Reading a nanobody interface on a RimI-like acetylase

The target is a ribosomal protein S18 acetylase RimI-like enzyme, a protein that transfers an acetyl group from acetyl-CoA; the chain used here may be one domain of it. The binder is a nanobody.

Target: MGFQLRQATPEDAEALVLMHTQAHEECYAHLLPPEFFAARRASLPERIEKRRPYLDTTEPRIIALDEEGQIVGLADSGSGRDPDKADELELYSIYTLSSTYGSGLGRSLLEAAIGDDPACLWVFENNPRARAFYEKNGFRPDGVSKVTGPGWGNQPELRMVRD
Starting nanobody: QVKLQQSGGGLVQPGGSLRLSCAASESVTGINAMGWYRQAPGNQRELVATIIYNGKINYADSVKGRFTISRDNAKNTVYLQMNNLEPGDTAVYYCNLDVLLPRGFFVDYWGQGTQVTVSS

Predicted complex (target, then binder):
Amino acid sequence: MGFQLRQATPEDAEALVLMHTQAHEECYAHLLPPEFFAARRASLPERIEKRRPYLDTTEPRIIALDEEGQIVGLADSGSGRDPDKADELELYSIYTLSSTYGSGLGRSLLEAAIGDDPACLWVFENNPRARAFYEKNGFRPDGVSKVTGPGWGNQPELRMVRD
Amino acid sequence: QVKLQQSGGGLVQPGGSLRLSCAASESVTGINAMGWYRQAPGNQRELVATIIYNGKINYADSVKGRFTISRDNAKNTVYLQMNNLEPGDTAVYYCNLDVLLPRGFFVDYWGQGTQVTVSS
């Protein structure tokens, strides 16, 4: 099965937001309550329109298309959001739909979004699959951690870095 | 918990001006966009203006040339200058922060709403 990777454009916003919403549901159902996901589905029209200008950029907003042209993976990156990382690269997200697991798509998306560059990212501590993926790709915890708020399940999260 | 405090609404005659303010209760990291929305009775909430993190600004067609969005990042505040107001601008105005959290979550914080009424 082959995938085509390309930069998303504002015209991809609806399909991208739908895929992103499904990927979060697949990845985080064990950590977040069903009403969290229901609220995200209820706000789809506004979320789609907010993502159009987010996609109007030269920063990586990578999507992977299957042979039918459906978005089955995404990765995006940009300037760090933490104060101590503001001048550094951050991988904001990388997701693949579960139907693509074991295909190598995750690594292809990572390379497209950040290349071989140094970068930072955040991951839920209770996401061993994602942590293993990042470790295999040269990331290690940098000693910074935090806990999400009550609306986010009070989940511990780790910052990881690659030099 | 981030709280958005709005101010500056009220009653004004057609052709008048108002300036809306929206301040975050604390510094917010990861702001992707700041914006203003409005909702008139019986209507869906609609976009009025946004500033995205890289400075690009978008306006609804109905307000272009009359409204100006601006921000003060040091104060975590977004403003809407509304000039040449018309009765059709009557609505509750909501500020919004679109925040990119770790792991690619975008979340919205909404202000409490400020009534703007344009009538003679």

Residues are numbered straight along each chain as shown, not by an antibody scheme. Every mutation is in the nanobody.

The site on the target mixes aromatic residues (Tyr28, Tyr54, Tyr92, Phe124, Trp152) with charged ones (Glu46, Lys50, Arg51, Asp56, Arg81, Glu157). In the starting model, the nanobody's CDR3 does most of the work. Its Phe105 sits among the target's His24, Tyr28, Leu32, Phe36, Arg40, Phe124 and Trp152, and its Arg103 forms a salt bridge with the target's Glu157. CDR2 adds Ile52 against the target's Pro53, and Lys56 paired with the target's Asp56.

Structures and binding changes alike are computed, not measured, and whether any of these designs really binds is unknown. The template is the best design so far, and each mutant is compared with it.

Mutant 1. Rate D98S with L101I as positive, negative, or null for affinity. Both residues are in CDR3. Asp98 forms a salt bridge with the target's Arg51, while Leu101 packs against the target's Trp152 and makes a backbone hydrogen bond to its Arg81. Result: Negative, most likely, and the predicted drop is large. The template stays. The model finds no reliable placement for either new side chain, so there are no new contacts to read. Serine carries no charge to pair with Arg51, which may be part of the cost.

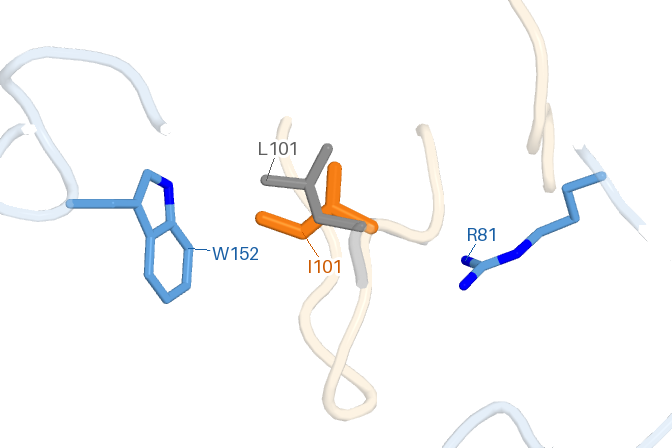
L101I near the target's Arg81 and Trp152, with the old side chain in gray, the new one in orange and the target's residues in blue. In every panel, a dashed line is a polar contact in that particular model; only those that persist from model to model count as bonds in the text.

Mutant 2. Is the T29P, F106Y variant worth pursuing for binding? Thr29, in CDR1, only grazes the target's Arg81 and Pro83. Phe106, in CDR3, packs against the target's Arg51 and Tyr54. Result: No, it is predicted to bind much worse, and the template is unchanged. Neither new residue settles into a dependable position in the model. Tyrosine adds a polar hydroxyl to a ring that had none, and proline stiffens the backbone; either could matter, and the pair cannot be separated.

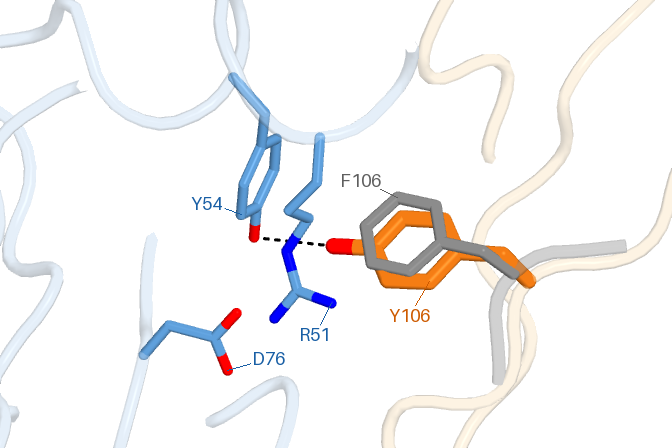
F106Y with the target's Arg51, Tyr54 and Asp76.

Mutant 3. Evaluate the effect of L100F with F106I on the affinity of the nanobody for the target. Leu100 packs against the target's Tyr54, Arg81 and Tyr92 and makes a backbone hydrogen bond to Arg81. Phe106 covers the target's Arg51 and Tyr54. Result: Affinity is predicted to decrease sharply, so neither mutation is kept. No trustworthy pose emerges, which leaves the cause open. One possibility is size: the pair enlarges one CDR3 side chain and shrinks another against the same target tyrosine.

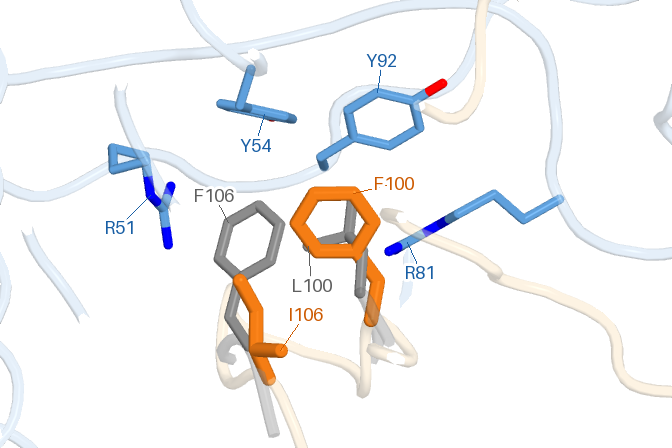
L100F and F106I around the target's Arg51, Tyr54, Arg81 and Tyr92.

Mutant 4. Rate N32D, G104L and F105L together as positive, negative, or null for affinity. Asn32 (CDR1) packs against the target's Tyr54. Gly104 makes backbone hydrogen bonds to the target's His20 and Tyr92. Phe105 fills the aromatic site described above. Result: Negative, most likely, by a wide margin; the template stands. Leu104 now packs against the target's His20, Asp76 and Ser93, but both backbone hydrogen bonds are gone. Leu105 keeps the target's His24, Phe124 and Trp152 and loses the rest. A side chain where glycine had none may have displaced the loop.

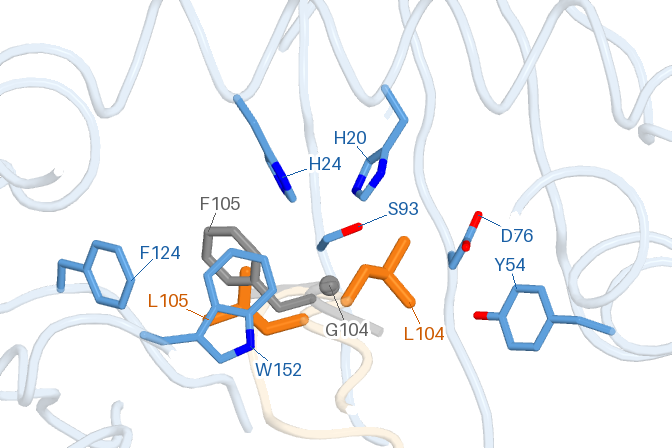
G104L and F105L with the target's His20, His24, Tyr54, Asp76, Ser93, Phe124 and Trp152.

Mutant 5. Is the I52L, V107E variant worth pursuing for binding? Ile52, in CDR2, packs against the target's Pro53. Val107, late in CDR3, packs against the target's Trp152. Result: Yes, it is predicted to bind better, and both mutations go into the template. Leu52 keeps its place on Pro53. Glu107 still packs against Trp152 and adds a hydrogen bond to it, a likely contributor, although the two mutations were not tested apart.

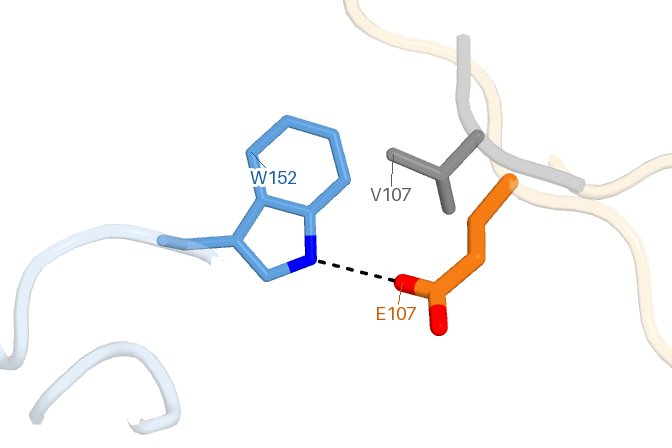
V107E beside the target's Trp152.

Mutant 6. Evaluate the effect of N58K with R103A on the affinity of the nanobody for the target. Asn58 (CDR2) has no steady contact. Arg103 packs against the target's Phe124, forms a salt bridge with its Glu157, and makes backbone hydrogen bonds to its His24, Tyr92 and Tyr95. Result: Affinity is predicted to decrease, and the template is unchanged. Lys58 finds no steady partner either. Ala103 keeps Phe124 and the bond to Tyr95 but gives up the salt bridge, and Tyr53 loses its hydrogen bond to the target's Glu59. The contacts do not show which loss matters most.

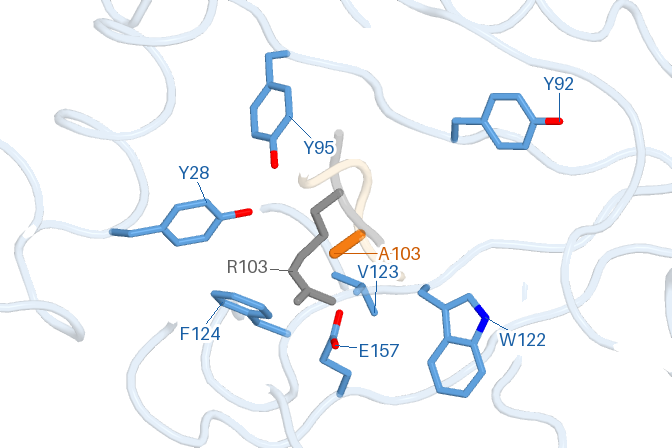
R103A with the target's Tyr28, Tyr92, Tyr95, Trp122, Val123, Phe124 and Glu157.

Mutant 7. Rate T29S, K56H and F105L together as positive, negative, or null for affinity. Thr29 packs against the target's Arg81 and Pro83, Lys56 pairs with the target's Asp56, and Phe105 packs against the target's His24, Tyr28, Phe36, Arg40 and Trp152. Result: Negative, most likely, and strongly so; none of the three is kept. Ser29 gains a hydrogen bond to the backbone of the target's Arg81. Leu105 still meets His24, Tyr28 and Trp152, and adds Phe124. His56 makes only slight contact with Asp56; histidine is often uncharged, so a weakened charge pair may be part of the loss.

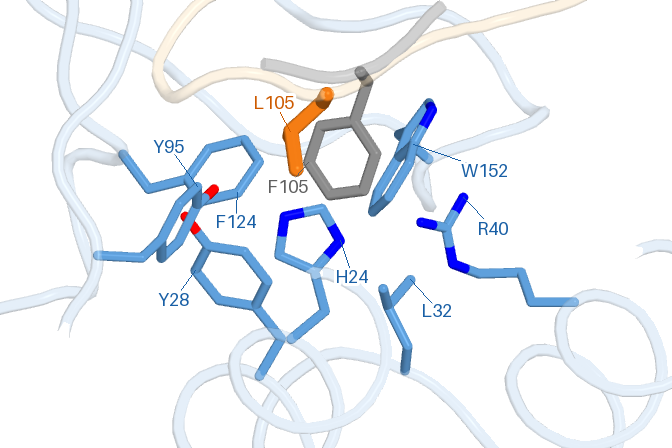
F105L among the target's His24, Tyr28, Leu32, Arg40, Tyr95, Phe124 and Trp152.

Mutant 8. Is the N54L, L100P, F105Q variant worth pursuing for binding? Asn54 (CDR2) lies loosely near the target's Asp56. Leu100 packs against the target's Arg81 and Tyr92, with a backbone hydrogen bond to Arg81. Phe105 is still in its largely aromatic site. Result: No, it is predicted to bind far worse, and the template holds. The model cannot place the new residues with any certainty. Glutamine is polar where phenylalanine was greasy, a plausible mismatch with this part of the target.

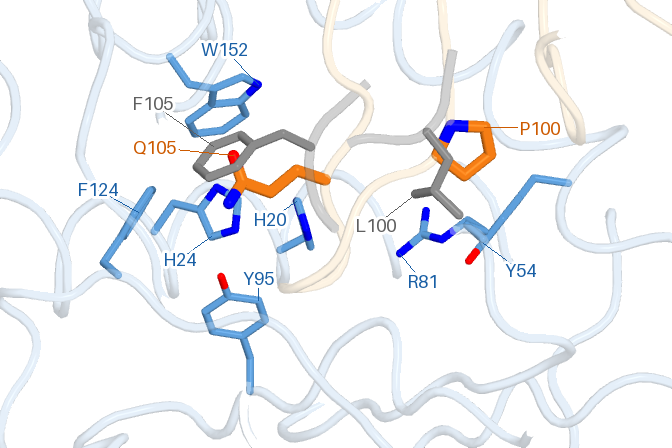
L100P and F105Q with the target's His20, His24, Tyr54, Arg81, Tyr95, Phe124 and Trp152.

Mutant 9. Evaluate the effect of N32L, L100M and E107M on the affinity of the nanobody for the target. Asn32 lightly touches the target's Arg51 and Tyr54, Leu100 packs as before, and Glu107 both packs against and hydrogen-bonds to the target's Trp152. Result: Affinity is predicted to decrease, so the template stays. Leu32 now packs against Tyr54, and Met100 keeps its neighbors and adds Tyr54. Met107 packs against Trp152 without the hydrogen bond, and Tyr53 loses its bond to the target's Glu59. With gains and losses this mixed, the contacts do not explain the result.

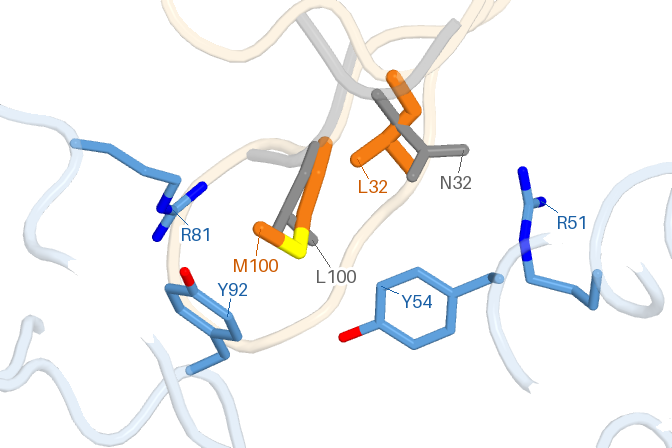
N32L and L100M near the target's Arg51, Tyr54, Arg81 and Tyr92.

Mutant 10. Rate V99I with F106W as positive, negative, or null for affinity. Val99 (CDR3) has no steady contact with the target; Phe106 packs against the target's Arg51 and Tyr54. Result: Negative, most likely, with a large predicted loss. Neither mutation is carried forward. Trp106 holds the same two target residues and Ile99 still touches nothing steadily. Nearby, however, Asp98 loses its salt bridge with Arg51, and that missing charge pair may account for some of the drop.

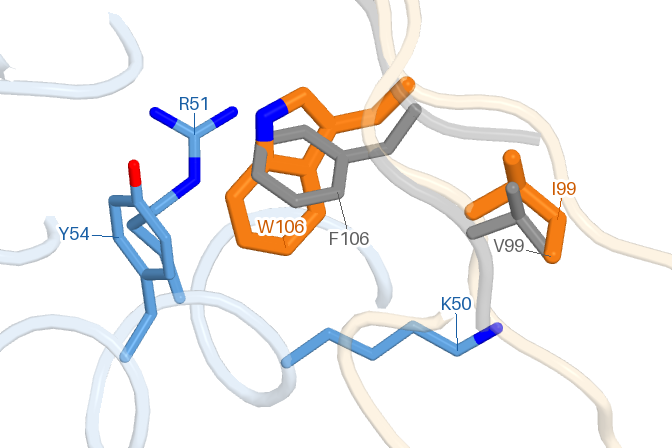
V99I and F106W with the target's Lys50, Arg51 and Tyr54.

Mutant 11. Is the R103A, F105I, F106W variant worth pursuing for binding? Arg103 holds the salt bridge with the target's Glu157, Phe105 packs against the target's His24, Tyr28, Phe36, Arg40 and Trp152, and Phe106 against its Arg51 and Tyr54. Result: Yes, it is predicted to bind better, and all three mutations join the template. Ala103 keeps its contacts with the target's Tyr95 and Phe124. Ile105 stays greasy, packing against His24, Phe124, Thr148 and Trp152. Trp106 keeps its packing and gains a backbone hydrogen bond to Trp152, which may help. The credit belongs to the trio: R103A and F106W each appeared earlier in a mutant that lost ground.

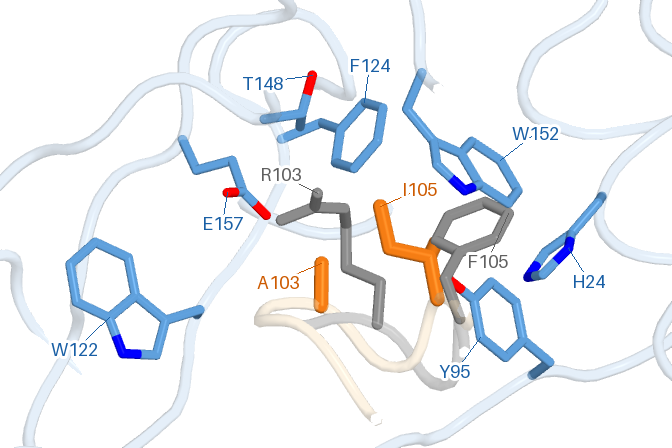
R103A and F105I with the target's His24, Tyr95, Trp122, Phe124, Thr148, Trp152 and Glu157.

Mutant 12. Evaluate the effect of L52I, L100Y and A103R on the affinity of the nanobody for the target. Leu52 packs against the target's Pro53, Leu100 against its Tyr54, Arg81 and Tyr92, and Ala103 against its Phe124. Result: Affinity is predicted to decrease; the template is unchanged. Tyr100 gains hydrogen bonds to the target's Asp76 and Ser93, and Arg103 regains the salt bridge with Glu157. Against that, Ile52 loses Pro53, Ile105 loses Thr148, and Trp106 loses its backbone bond to Trp152. Those losses may outweigh the new polar contacts.

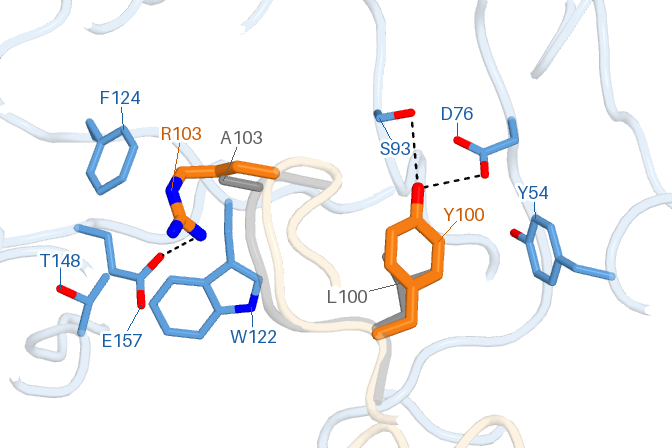
L100Y and A103R with the target's Tyr54, Asp76, Ser93, Trp122, Phe124, Thr148 and Glu157.

Mutant 13. Rate L52F, D98F and L100E together as positive, negative, or null for affinity. Leu52 packs against the target's Pro53, Asp98 packs against its Lys50 and pairs with its Arg51, and Leu100 packs against its Tyr54, Arg81 and Tyr92. Result: Negative, most likely, and by a large amount, so the template stays. Phe52 keeps Pro53. Phe98 packs against Lys50 and Arg51 but cannot form the salt bridge. Glu100 sits close to the target's Asp76, and two negative charges there probably repel.

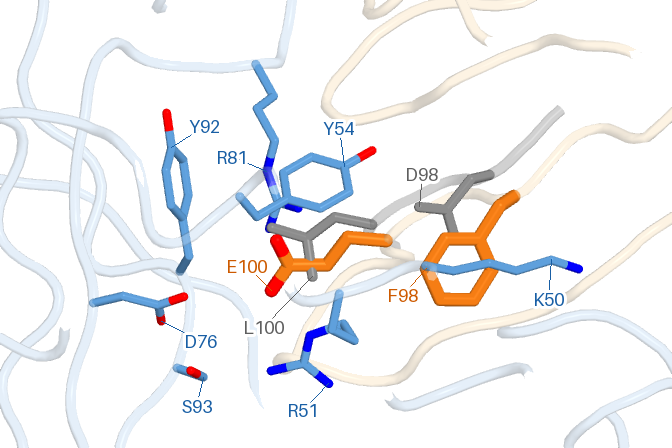
D98F and L100E with the target's Lys50, Arg51, Tyr54, Asp76, Arg81, Tyr92 and Ser93.

Mutant 14. Is the G30N, Y53D, G104Y variant worth pursuing for binding? Gly30 (CDR1) barely reaches the target's Arg81, Tyr53 (CDR2) hydrogen-bonds to its Glu59, and Gly104 makes backbone hydrogen bonds to its His20 and Tyr92. Result: No, it is predicted to bind far worse, and nothing is kept. The model gives no dependable position for the new residues. Asp53 would bring a negative charge toward Glu59, and Tyr104 puts a bulky ring where there was no side chain; either may contribute.

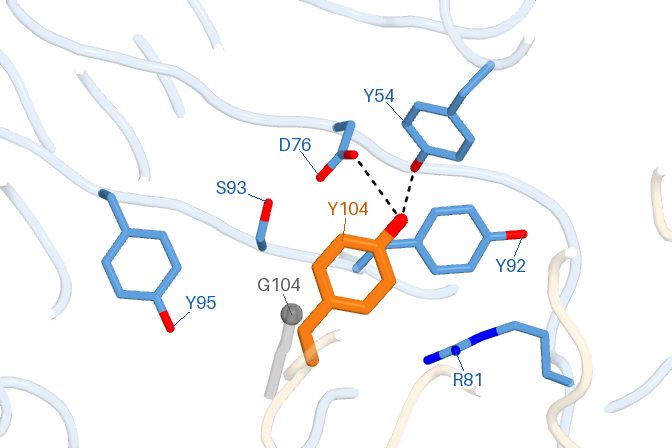
G104Y with the target's Tyr54, Asp76, Arg81, Tyr92, Ser93 and Tyr95.

Mutant 15. Evaluate the effect of L52I with A103R on the affinity of the nanobody for the target. These are two of the three mutations in mutant 12, now without L100Y. Leu52 packs against the target's Pro53; Ala103 packs against its Phe124 and makes a backbone hydrogen bond to its Tyr95. Result: Affinity is predicted to decrease greatly, and the template stands. Ile52 keeps Pro53 this time, and Arg103 again pairs with Glu157. Even so, Ile105 loses Thr148 and Trp106 its backbone bond to Trp152. The larger side chain at 103 may disturb these neighbors.

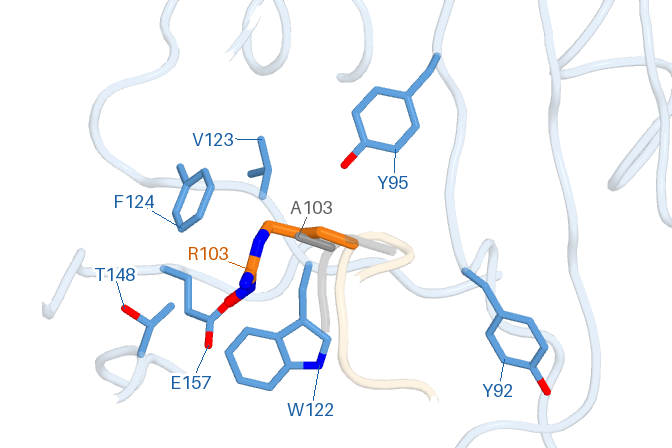
A103R with the target's Tyr92, Tyr95, Trp122, Val123, Phe124, Thr148 and Glu157.

Mutant 16. Rate L52V, A103L and E107Q together as positive, negative, or null for affinity. Leu52 and Ala103 make the contacts just described, and Glu107 hydrogen-bonds to the target's Trp152. Result: Negative, most likely, and the template is unchanged. Val52 only brushes Pro53, and Gln107 only brushes Trp152. Leu103 packs more widely, against the target's Trp122, Val123, Phe124 and Glu157, yet the Thr148 contact and the Trp106 backbone bond vanish once more. Crowding from a larger residue at 103 would fit here too.

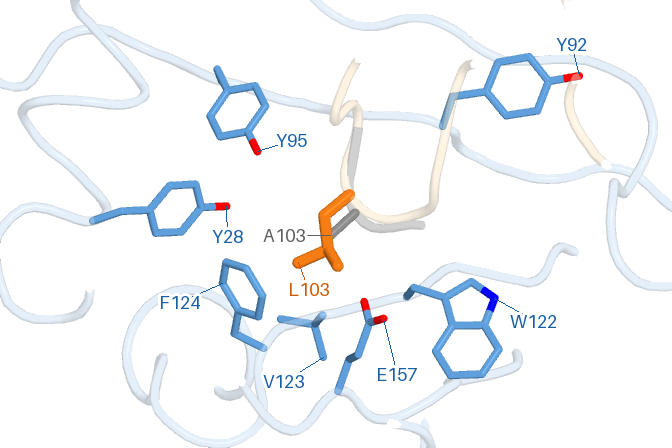
A103L with the target's Tyr28, Tyr92, Tyr95, Trp122, Val123, Phe124 and Glu157.

Mutant 17. Is the N96D, E107I variant worth pursuing for binding? Asn96 (CDR3) hydrogen-bonds to the target's Lys50, and Glu107 to its Trp152. Result: Not for binding; the prediction is essentially unchanged, and the template stays as it was. Asp96 forms a salt bridge with Lys50, as opposite charges should. Ile107 swaps the hydrogen bond for packing against the target's Gly151 and Trp152. The gains and losses may simply cancel.

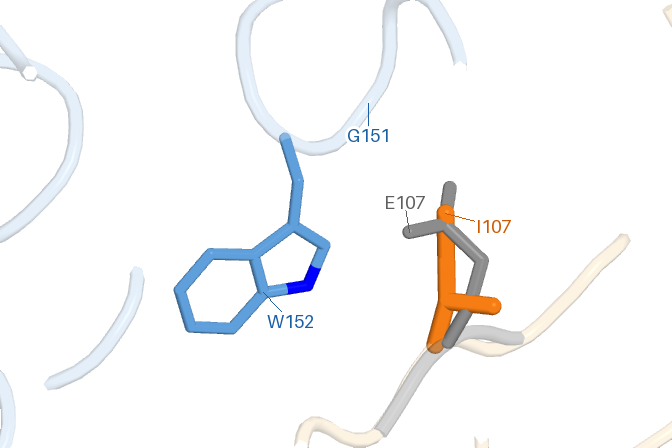
E107I beside the target's Gly151 and Trp152.

The best design overall is therefore the template from mutant 11. It carries I52L, R103A, F105I, F106W and V107E, and is predicted to bind far better than the start.

Final nanobody: QVKLQQSGGGLVQPGGSLRLSCAASESVTGINAMGWYRQAPGNQRELVATILYNGKINYADSVKGRFTISRDNAKNTVYLQMNNLEPGDTAVYYCNLDVLLPAGIWEDYWGQGTQVTVSS

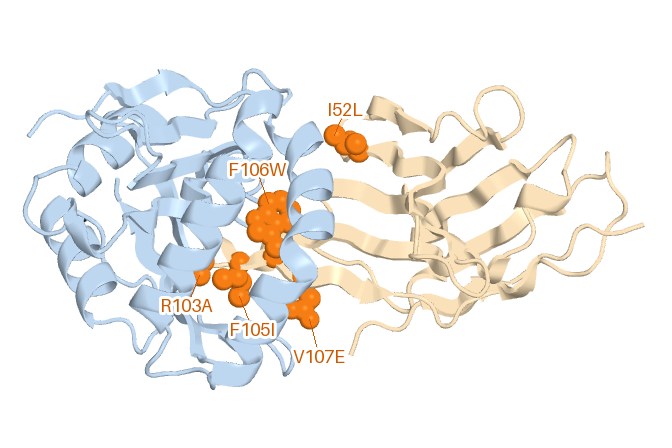
The whole final complex, with the target in pale blue, the nanobody in pale orange and the side chains that differ from the start as orange spheres.

What does this target want from a binder? The predictions favor a CDR3 that is greasy at its center and charged at its edge. Position 105 needs a hydrophobic side chain against the target's His24, Phe124 and Trp152. Isoleucine serves in the best design, while leucine and glutamine appeared only in mutants that fell. Position 106 favors tryptophan over the target's Arg51 and Tyr54, but only alongside Ala103 and Ile105, since it failed in other company.

Position 103 favors a small residue in this setting: restoring arginine brought back a salt bridge but not affinity. Position 52 changed in those same mutants, so the blame is shared. Leucine is the safest choice at 52, against the target's Pro53, and at 100, where all five replacements came in losing combinations. Glycine looks best kept at 104.

At the edge, Asp98 suits the target's Arg51, and Lys56 its Asp56. Position 96 accepts asparagine or aspartate facing Lys50, and position 107 seems to tolerate glutamate or isoleucine. The things to avoid are negative charge near the target's Asp76 or Glu59, polar groups in the site around 105, and bulk at 104. Most of these mutations were tested in groups, so these are leanings, not rules.